# Fitting a nanobody loop against a BolA family protein

An exposed protein strand poses a mixed chemical problem. Its backbone offers hydrogen bonds, while the nearby side chains range from oily to charged, and a binder must accommodate them all. Here the strand belongs to a BolA family transcriptional regulator from a Planctomycetota bacterium, possibly one domain of the full protein, and the binder is a 122-residue nanobody. Nothing is measured in a lab: structures and effects alike are computed.

Target sequence: MMTPQEIDDRVKGVLPDAEVDVVDTRGDAQHWRVVVQSATFEGMSLIEQHKLVMSSLGDEIGKRMHAVEIKTIVRAG

Starting nanobody: QVQLQESGGGLVQAGGSLRLSCAASGNTSNILRMGWYRQAPGKEREFVASISRGGSTDYADSVKGRFTISRDNAKNTVYLQMNSLKPEDTAVYYCAVLRPRVGLTLRARLYWGQGTQVTVSS

The predicted pose of the binder on its target:
């Protein structure tokens, strides 16, 4: 099953500067909330920010991840 | 919301084949992936196969080479061709679709069908 550490590692793989908060919302390792704060998001639209984070997780969404909520926060540099 | 109807389950002897279908209706916009999970009695529901809108497929190791997933985008229907069936494939098979909601946060989750029984006798 997925772990918070694996999710953290994947997100930081595309966003090395990210601060990542991962919650298993139901305790079942299937339903996740992921909050990603990064300066890399500056100048990106919200859709672009979400797509970038999704790209790190996309192959697991609909497999090990049954639900995910992604919130992105632009961190001032 | 989205509604899913599975069909095609049944009883089959080991080595046989079955083809499952799942039709999605209701709110079917923006379905990112469609797929199949299965659950045997007393076990956790496990991933079997999925297919993206663009046709990219993924399979559990236990079914690779035996199962083939496909979809008909015009009908919002996903199929699972199950060949070389084994008694350990016996389970309730659930159709699932991954559908996002975009807003201030991105929310993506699976929506589930009611399941169809597949029983493989030795």
């Amino acid at each position: 099953m997925m772990t918070p550490q694996e999710i953290d590692d994947r997100v930081k793989g595309v966003l090395p500067d990210a601060e990542v908060d991962v919650v298993d919302t139901r305790g079942d390792a299937q339903h996740w909330r992921v909050v990603v704060q990064s300066a890399t998001f500056e100048g990106m639209s919200l859709i672009e920010q979400h797509k970038l984070v999704m790209s790190s997780l996309g192959d697991e969404i609909g497999k090990r991840m049954h639900a995910v909520e992604i919130k992105t926060i632009v961190r001032a540099g | 919301q989205v509604q899913l109807q599975e069909s095609g389950g049944g009883l089959v002897q080991a080595g046989g084949s079955l083809r499952l279908s799942c039709a999605a209706s209701g709110n079917t916009s923006n379905i990112l992936r469609m797929g199949w999970y299965r659950q045997a009695p007393g076990k956790e529901r496990e991933f079997v196969a999925s297919i993206s809108r663009g046709g990219s497929t993924d399979y559990a190791d236990s079914v690779k080479g035996r199962f083939t997933i496909s979809r008909d985008n015009a009908k919002n229907t996903v199929y699972l061709q199950m060949n070389s069936l084994k008694p350990e494939d016996t389970a309730v098979y659930y159709c699932a679709v991954l559908r996002p909601r975009v807003g201030l946060t991105l929310r993506a989750r699976l929506y589930w069908g009611q399941g169809t029984q597949v029983t493989v006798s030795s």

Numbering runs sequentially along each chain and follows no antibody scheme. The nanobody's CDR3 loop lies along the target strand from His66 to Lys71, beside helical residues His50 and Met54 and the loop holding Ile61, Gly62 and Lys63. Every mutation is in the nanobody, and each mutant is compared with the parent sequence, meaning the best design so far.

## Leu110 to Tyr

Would Leu110 to Tyr strengthen the nanobody's grip?

Prediction: No, it weakens it. In CDR3, Leu110 rests against the target's Gly62 and His66 and pairs with the His66 backbone. The mutant has no reliable placement, perhaps because the aromatic ring fits poorly here. Leucine stays.

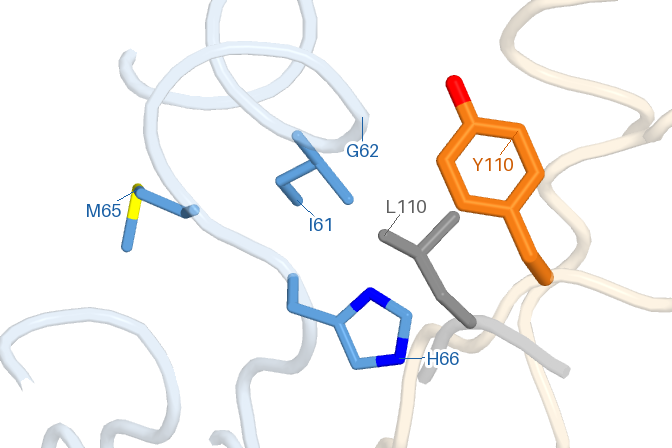
Leu110 to Tyr near Ile61, Gly62, Met65 and His66, with the old side chain gray, the new one orange and target residues blue. Here and below, any dashes link polar atoms that lie close in one sampled model; the description keeps to bonds found in a majority of the models.

## Arg107 to Gly and Ala108 to Gly

Are Arg107 to Gly and Ala108 to Gly bad news for binding?

Prediction: Yes, binding suffers. Arg107 forms a salt bridge with the target's Glu69, and Ala108 pairs with the Val68 backbone. The mutant's position is uncertain. Adjacent glycines remove side chains and may loosen this stretch of CDR3, though their separate effects are unknown. Neither is kept.

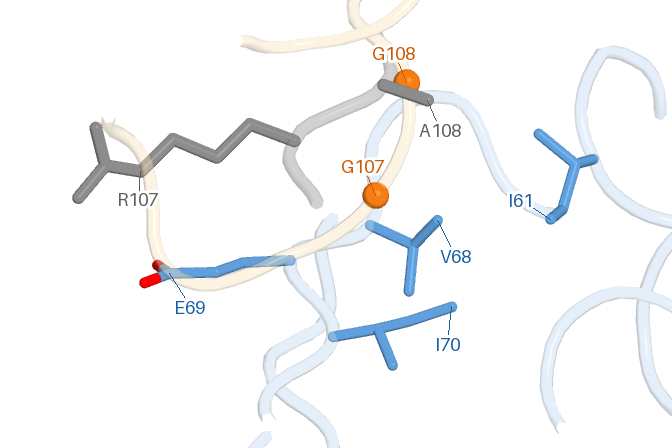
Arg107 to Gly and Ala108 to Gly, overlaid on the parent's pose near target Ile61, Val68, Glu69 and Ile70.

## Gly103 to Met

Is Gly103 to Met positive, negative or null for affinity?

Prediction: Negative, most likely. Gly103 in CDR3 only grazes the target's Leu46 and His50, and the mutant finds no dependable pose. Such faint contacts explain little, but the loop may need glycine's backbone freedom. Glycine remains.

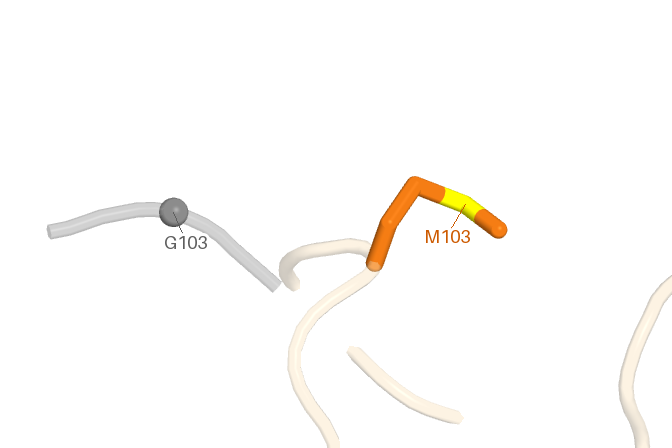
Gly103 to Met, overlaid on the parent's pose, with no target residue near enough to draw.

## Leu106 to Ala and Leu110 to Ile

Do Leu106 to Ala and Leu110 to Ile hurt or help binding?

Prediction: They hurt. Leu106 nestles against the target's His50, Met54 and Ile70, while Leu110 covers Gly62 and His66. The mutant cannot be placed with confidence. Alanine has less reach and isoleucine branches nearer the backbone, so either could spoil the fit. Both leucines stay.

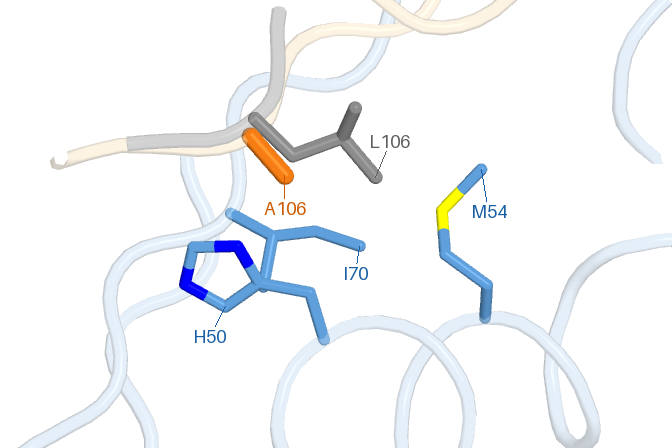
Leu106 to Ala beside target His50, Met54 and Ile70.

## Thr105 to Ser

Would Thr105 to Ser tighten the hold on the target?

Prediction: Yes, it strengthens binding. Thr105 in CDR3 leans on the target's Lys71, whereas serine sits against Glu69 and hydrogen-bonds to it. Losing the methyl group plausibly lets the hydroxyl turn toward the carboxylate. Ser105 enters the parent sequence.

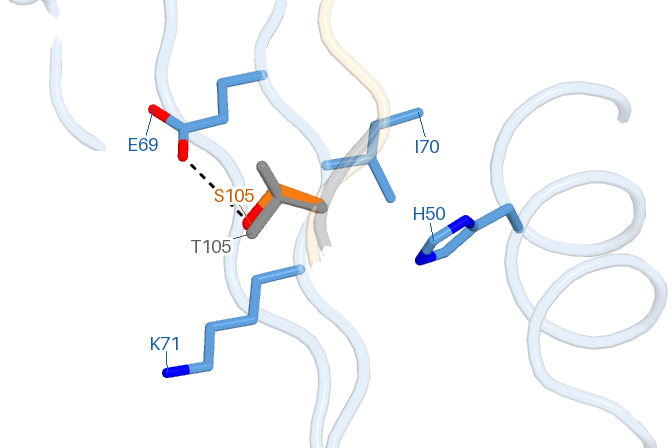
Thr105 to Ser among target His50, Glu69, Ile70 and Lys71.

## Arg109 to Val

Does Arg109 to Val spell trouble for binding?

Prediction: Yes, binding suffers badly. Arg109 in CDR3 lies over the target's Ala67, and the valine mutant has no trustworthy pose. A short, branched side chain may cover this spot less well than a long, flexible one. Valine is dropped.

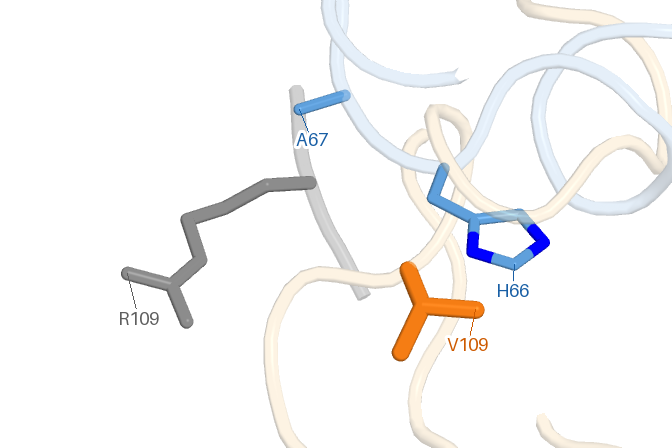
Arg109 to Val, overlaid on the parent's pose near target His66 and Ala67.

## Ala108 to Leu

How does Ala108 to Leu rate for affinity: positive, negative or null?

Prediction: Positive, most likely. Alanine contributes only a backbone hydrogen bond to the target's Val68. Leucine preserves that bond and adds side-chain contact with Met54, Ile61 and Val68, apparently filling a hydrophobic patch beyond alanine's reach. Leu108 is carried forward.

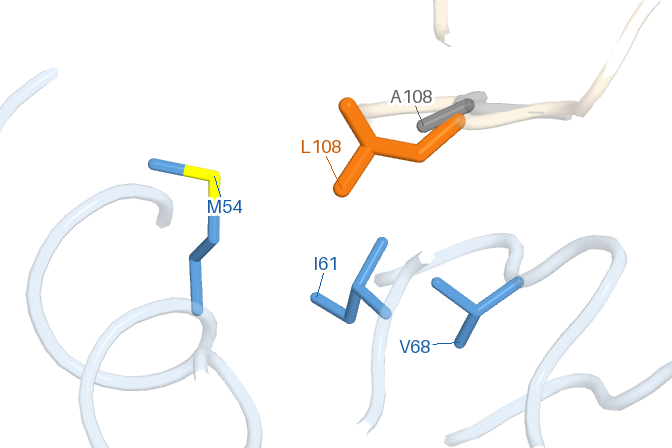
Ala108 to Leu beside target Met54, Ile61 and Val68.

## Gly103 to Lys and Leu106 to Pro

Do Gly103 to Lys and Leu106 to Pro help or hurt?

Prediction: They hurt binding severely. Gly103 has little target contact, but Leu106 both packs into the site and pairs with the target's Ile70 backbone. No convincing pose emerges. Proline lacks the amide hydrogen used in strand pairing, a likely problem, although lysine may share the blame. Both are discarded.

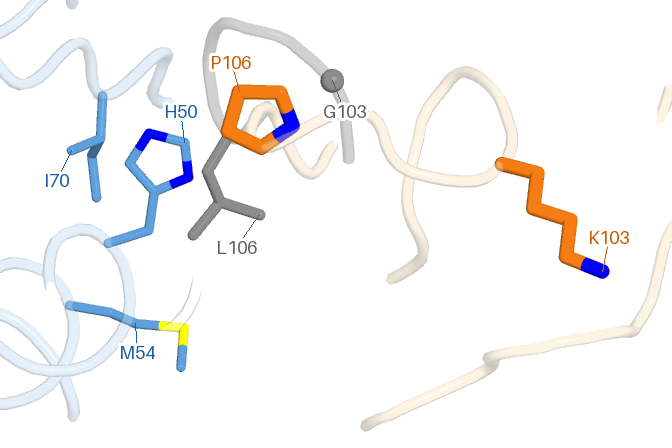
Gly103 to Lys and Leu106 to Pro, overlaid on the parent's pose near target His50, Met54 and Ile70.

## Leu110 to Gln

Would Leu110 to Gln give a firmer grip?

Prediction: No, a much weaker one. Glutamine puts a polar amide where leucine meets the target's Gly62 and His66, and the complex becomes uncertain. Together with the tyrosine result, this suggests a preference for a medium-sized nonpolar side chain. Leu110 stays.

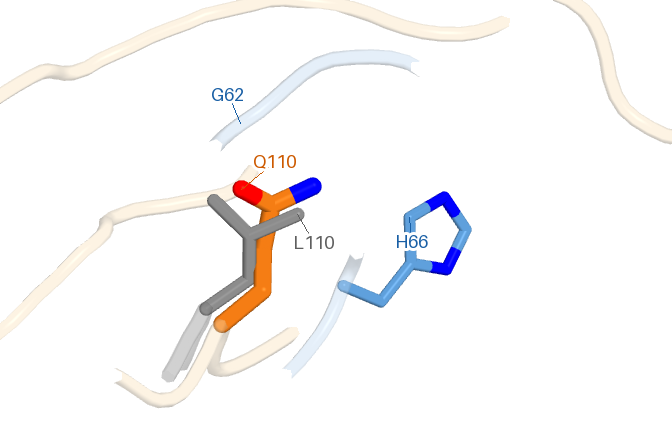
Leu110 to Gln next to target Gly62 and His66.

## Ser105 to Asn

Is Ser105 to Asn bad news for binding?

Prediction: Yes, binding falls sharply. Asparagine retains serine's hydrogen bond and packing with the target's Glu69 and also touches Lys71, so the contacts do not explain the loss. Since serine also beats threonine, small size may matter. Ser105 is retained.

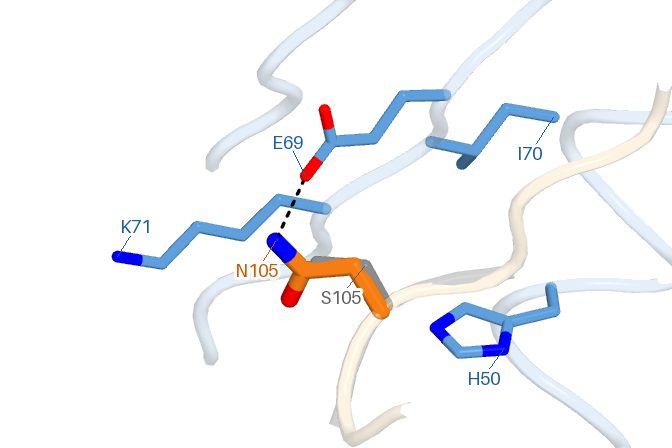
Ser105 to Asn among target His50, Glu69, Ile70 and Lys71.

## Arg33 to Lys and Arg109 to Glu

Are Arg33 to Lys and Arg109 to Glu positive, negative or null for affinity?

Prediction: Positive, most likely. Arg33 in CDR1 has no consistent target contact, while lysine brushes Ile61. Glu109 keeps the contact with Ala67 and removes a positive charge near the target's Arg26. Framework residue Tyr37 gains a hydrogen bond to the target's Lys63 backbone.

Relief of repulsion is plausible, but valine also removes that charge and fares poorly, so side-chain shape may count too. Neither mutation is tested alone, and both join the parent sequence.

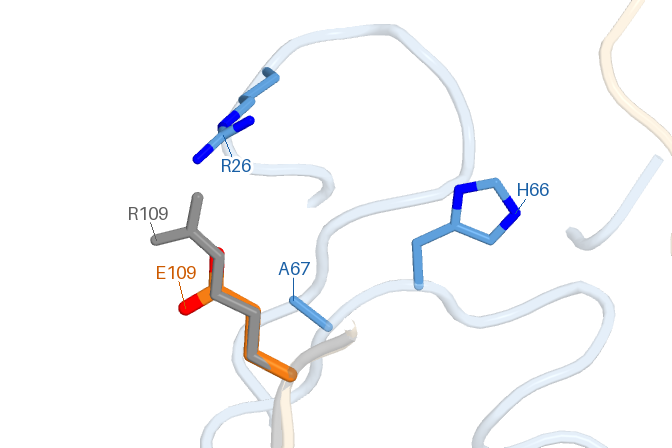
Arg109 to Glu near target Arg26, His66 and Ala67.

## Leu106 to Lys and Arg107 to Lys

Do Leu106 to Lys and Arg107 to Lys hurt or help the interaction?

Prediction: They hurt it greatly. In this parent, Leu106 contacts the target's His50 and Ile70, and Arg107 lies against Glu69. The mutant has no settled placement. Position 107 keeps its charge, while 106 acquires one in largely nonpolar surroundings, the more drastic change. Neither is adopted.

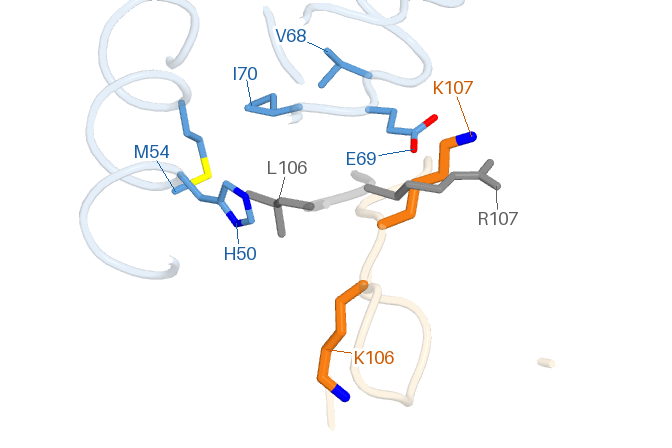
Leu106 to Lys and Arg107 to Lys, overlaid on the parent's pose near target His50, Met54, Val68, Glu69 and Ile70.

## Leu106 to Lys

Would Leu106 to Lys alone strengthen the grip?

Prediction: No, it weakens it greatly. Again no reliable pose appears, so this mutation suffices for a large loss without any change at 107. Burying a charge against the target's His50 and Ile70 is probably costly. Leu106 remains.

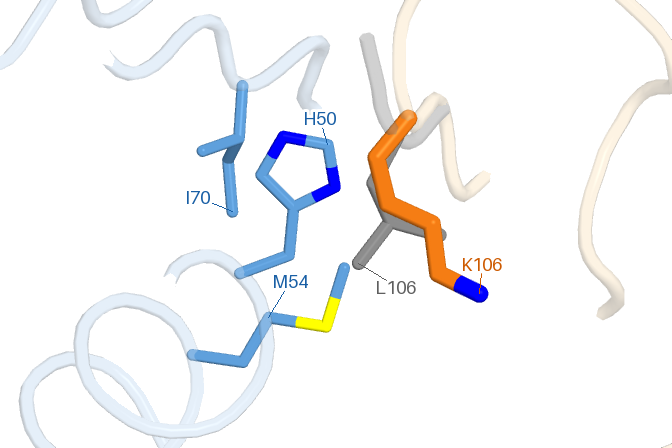
Leu106 to Lys beside target His50, Met54 and Ile70.

## Val102 to Tyr and Arg107 to Ile

Are Val102 to Tyr and Arg107 to Ile a setback for binding?

Prediction: No, binding rises. CDR3 position 102 makes no lasting target contact with either side chain, and isoleucine rests on the target's Glu69 as arginine does. The nanobody's Leu104 gains a backbone hydrogen bond to His50, while the Tyr37 bond to Lys63 and a Ser105 contact with Lys71 disappear.

Isoleucine favors strand conformations and may steady the loop, but the credit cannot be divided. Both mutations are carried forward.

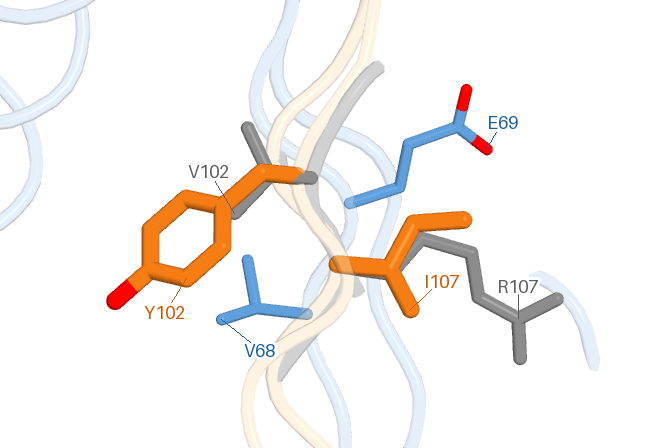
Arg107 to Ile and Val102 to Tyr, with target Val68 and Glu69.

## Gly103 to Asp

Does Gly103 to Asp rate as positive, negative or null for affinity?

Prediction: Strongly negative, most likely. Aspartate gives up glycine's light contact with the target's Leu46 and His50. Nearby, Leu104 loses its bond to His50 and Leu106 its contact with Met54, although Lys33, Tyr37 and Leu98 gain contacts with the target loop spanning Asp59 to Lys63. As with methionine, a side chain here may distort CDR3. Glycine stays.

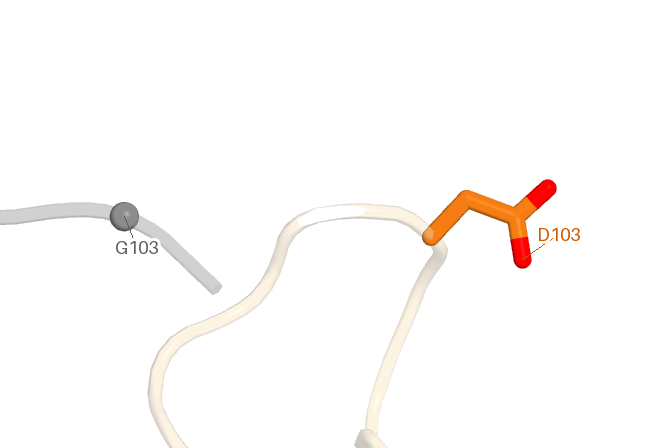
Gly103 to Asp, with the parent overlaid on the mutant's pose and no target residue near enough to draw.

## Ile107 to Val

Does Ile107 to Val hurt or help binding?

Prediction: Neither. Both side chains lie against the target's Glu69, and both are branched and suited to strands, so isoleucine's extra carbon seems to add little. The parent sequence keeps Ile107.

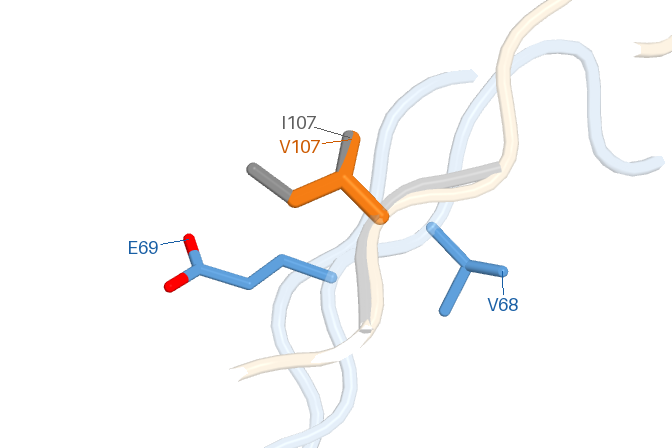
Ile107 to Val beside target Val68 and Glu69.

## Leu98 to Ile and Leu108 to Tyr

Would Leu98 to Ile and Leu108 to Tyr improve the hold?

Prediction: No, they weaken it substantially. Ile98 in CDR3 keeps leucine's contact with the target's Ile61 and adds Gly62. Tyr108 still meets Met54 and Ile61 and pairs with the Val68 backbone, but no longer packs against Val68. Leu104 also loses its bond to His50. The ring may be too large for the patch, though this is not tested separately. Both leucines remain.

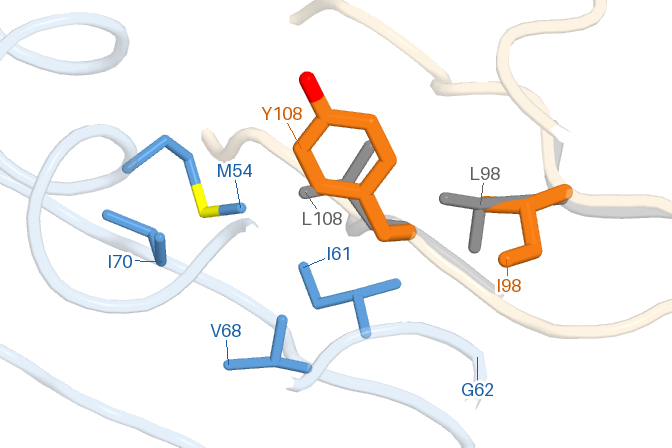
Leu108 to Tyr and Leu98 to Ile among target Met54, Ile61, Gly62, Val68 and Ile70.

## Leu104 to Ile and Leu110 to Trp

Are Leu104 to Ile and Leu110 to Trp bad news for binding?

Prediction: Yes, binding suffers. Ile104 merely skims the target's Leu46 and His50, without leucine's backbone bond. Trp110 still covers Gly62 and His66 but loses the backbone pairing with His66.

Elsewhere, Lys33 gains a salt bridge with the target's Asp59, and Tyr37 switches its hydrogen bond from Gly62 to His66. Framework Phe47 loses its contact with the target's Lys63, and Asp58 in CDR2 loses its salt bridge to that residue. Tryptophan's bulk may shift the interface, but either mutation could contribute. Neither is kept.

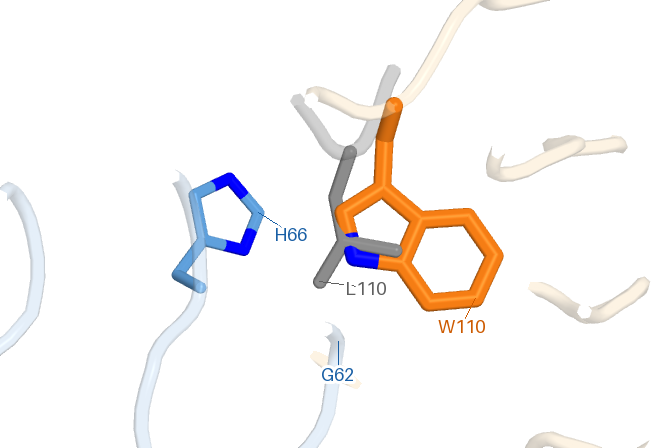
Leu110 to Trp next to target Gly62 and His66.

## The best design

The best design combines Arg33 to Lys, Val102 to Tyr, Thr105 to Ser, Arg107 to Ile, Ala108 to Leu and Arg109 to Glu. It is predicted to bind far better than the starting nanobody, with a confidently modelled interface.

Final sequence: QVQLQESGGGLVQAGGSLRLSCAASGNTSNILKMGWYRQAPGKEREFVASISRGGSTDYADSVKGRFTISRDNAKNTVYLQMNSLKPEDTAVYYCAVLRPRYGLSLILELYWGQGTQVTVSS

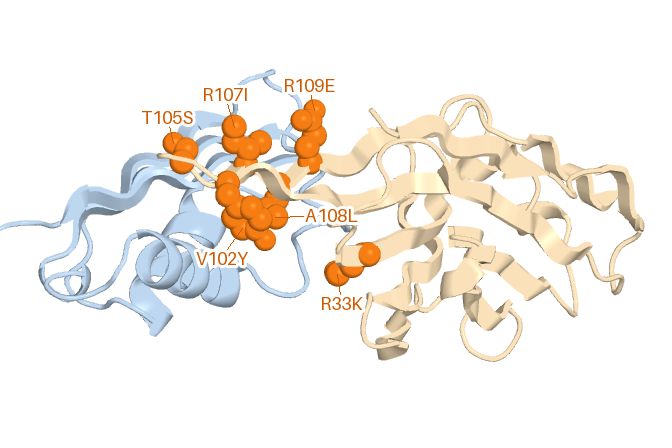
The whole final complex, with the target pale blue, the nanobody pale orange and side chains that differ from the start as orange spheres.

## What this target wants

The predictions favor a CDR3 that extends the target's sheet, with positions 106, 108 and 110 pairing with the backbones of Ile70, Val68 and His66. Leucine suits each: 106 against His50, Met54 and Ile70, 108 against Met54, Ile61 and Val68, and 110 against Gly62 and His66.

Around this core, they favor glycine at 103, a small hydroxyl at 105 for the target's Glu69, and isoleucine or valine at 107. Glutamate at 109, near the target's Arg26, does well in combination with Lys33. In support, the nanobody's Leu104 bonds to His50, Lys33 and Leu98 engage Ile61, Tyr37 bonds to Gly62, Phe47 and Asp58 hold Lys63, and Trp112 rests on His66.

The predictions disfavor added side chains at 103, asparagine at 105, lysine at 106, valine at 109, and tyrosine or glutamine at 110. With less certainty, since these appear only in paired mutations, they also argue against alanine or proline at 106, adjacent glycines in the strand, tyrosine at 108, and isoleucine or tryptophan at 110.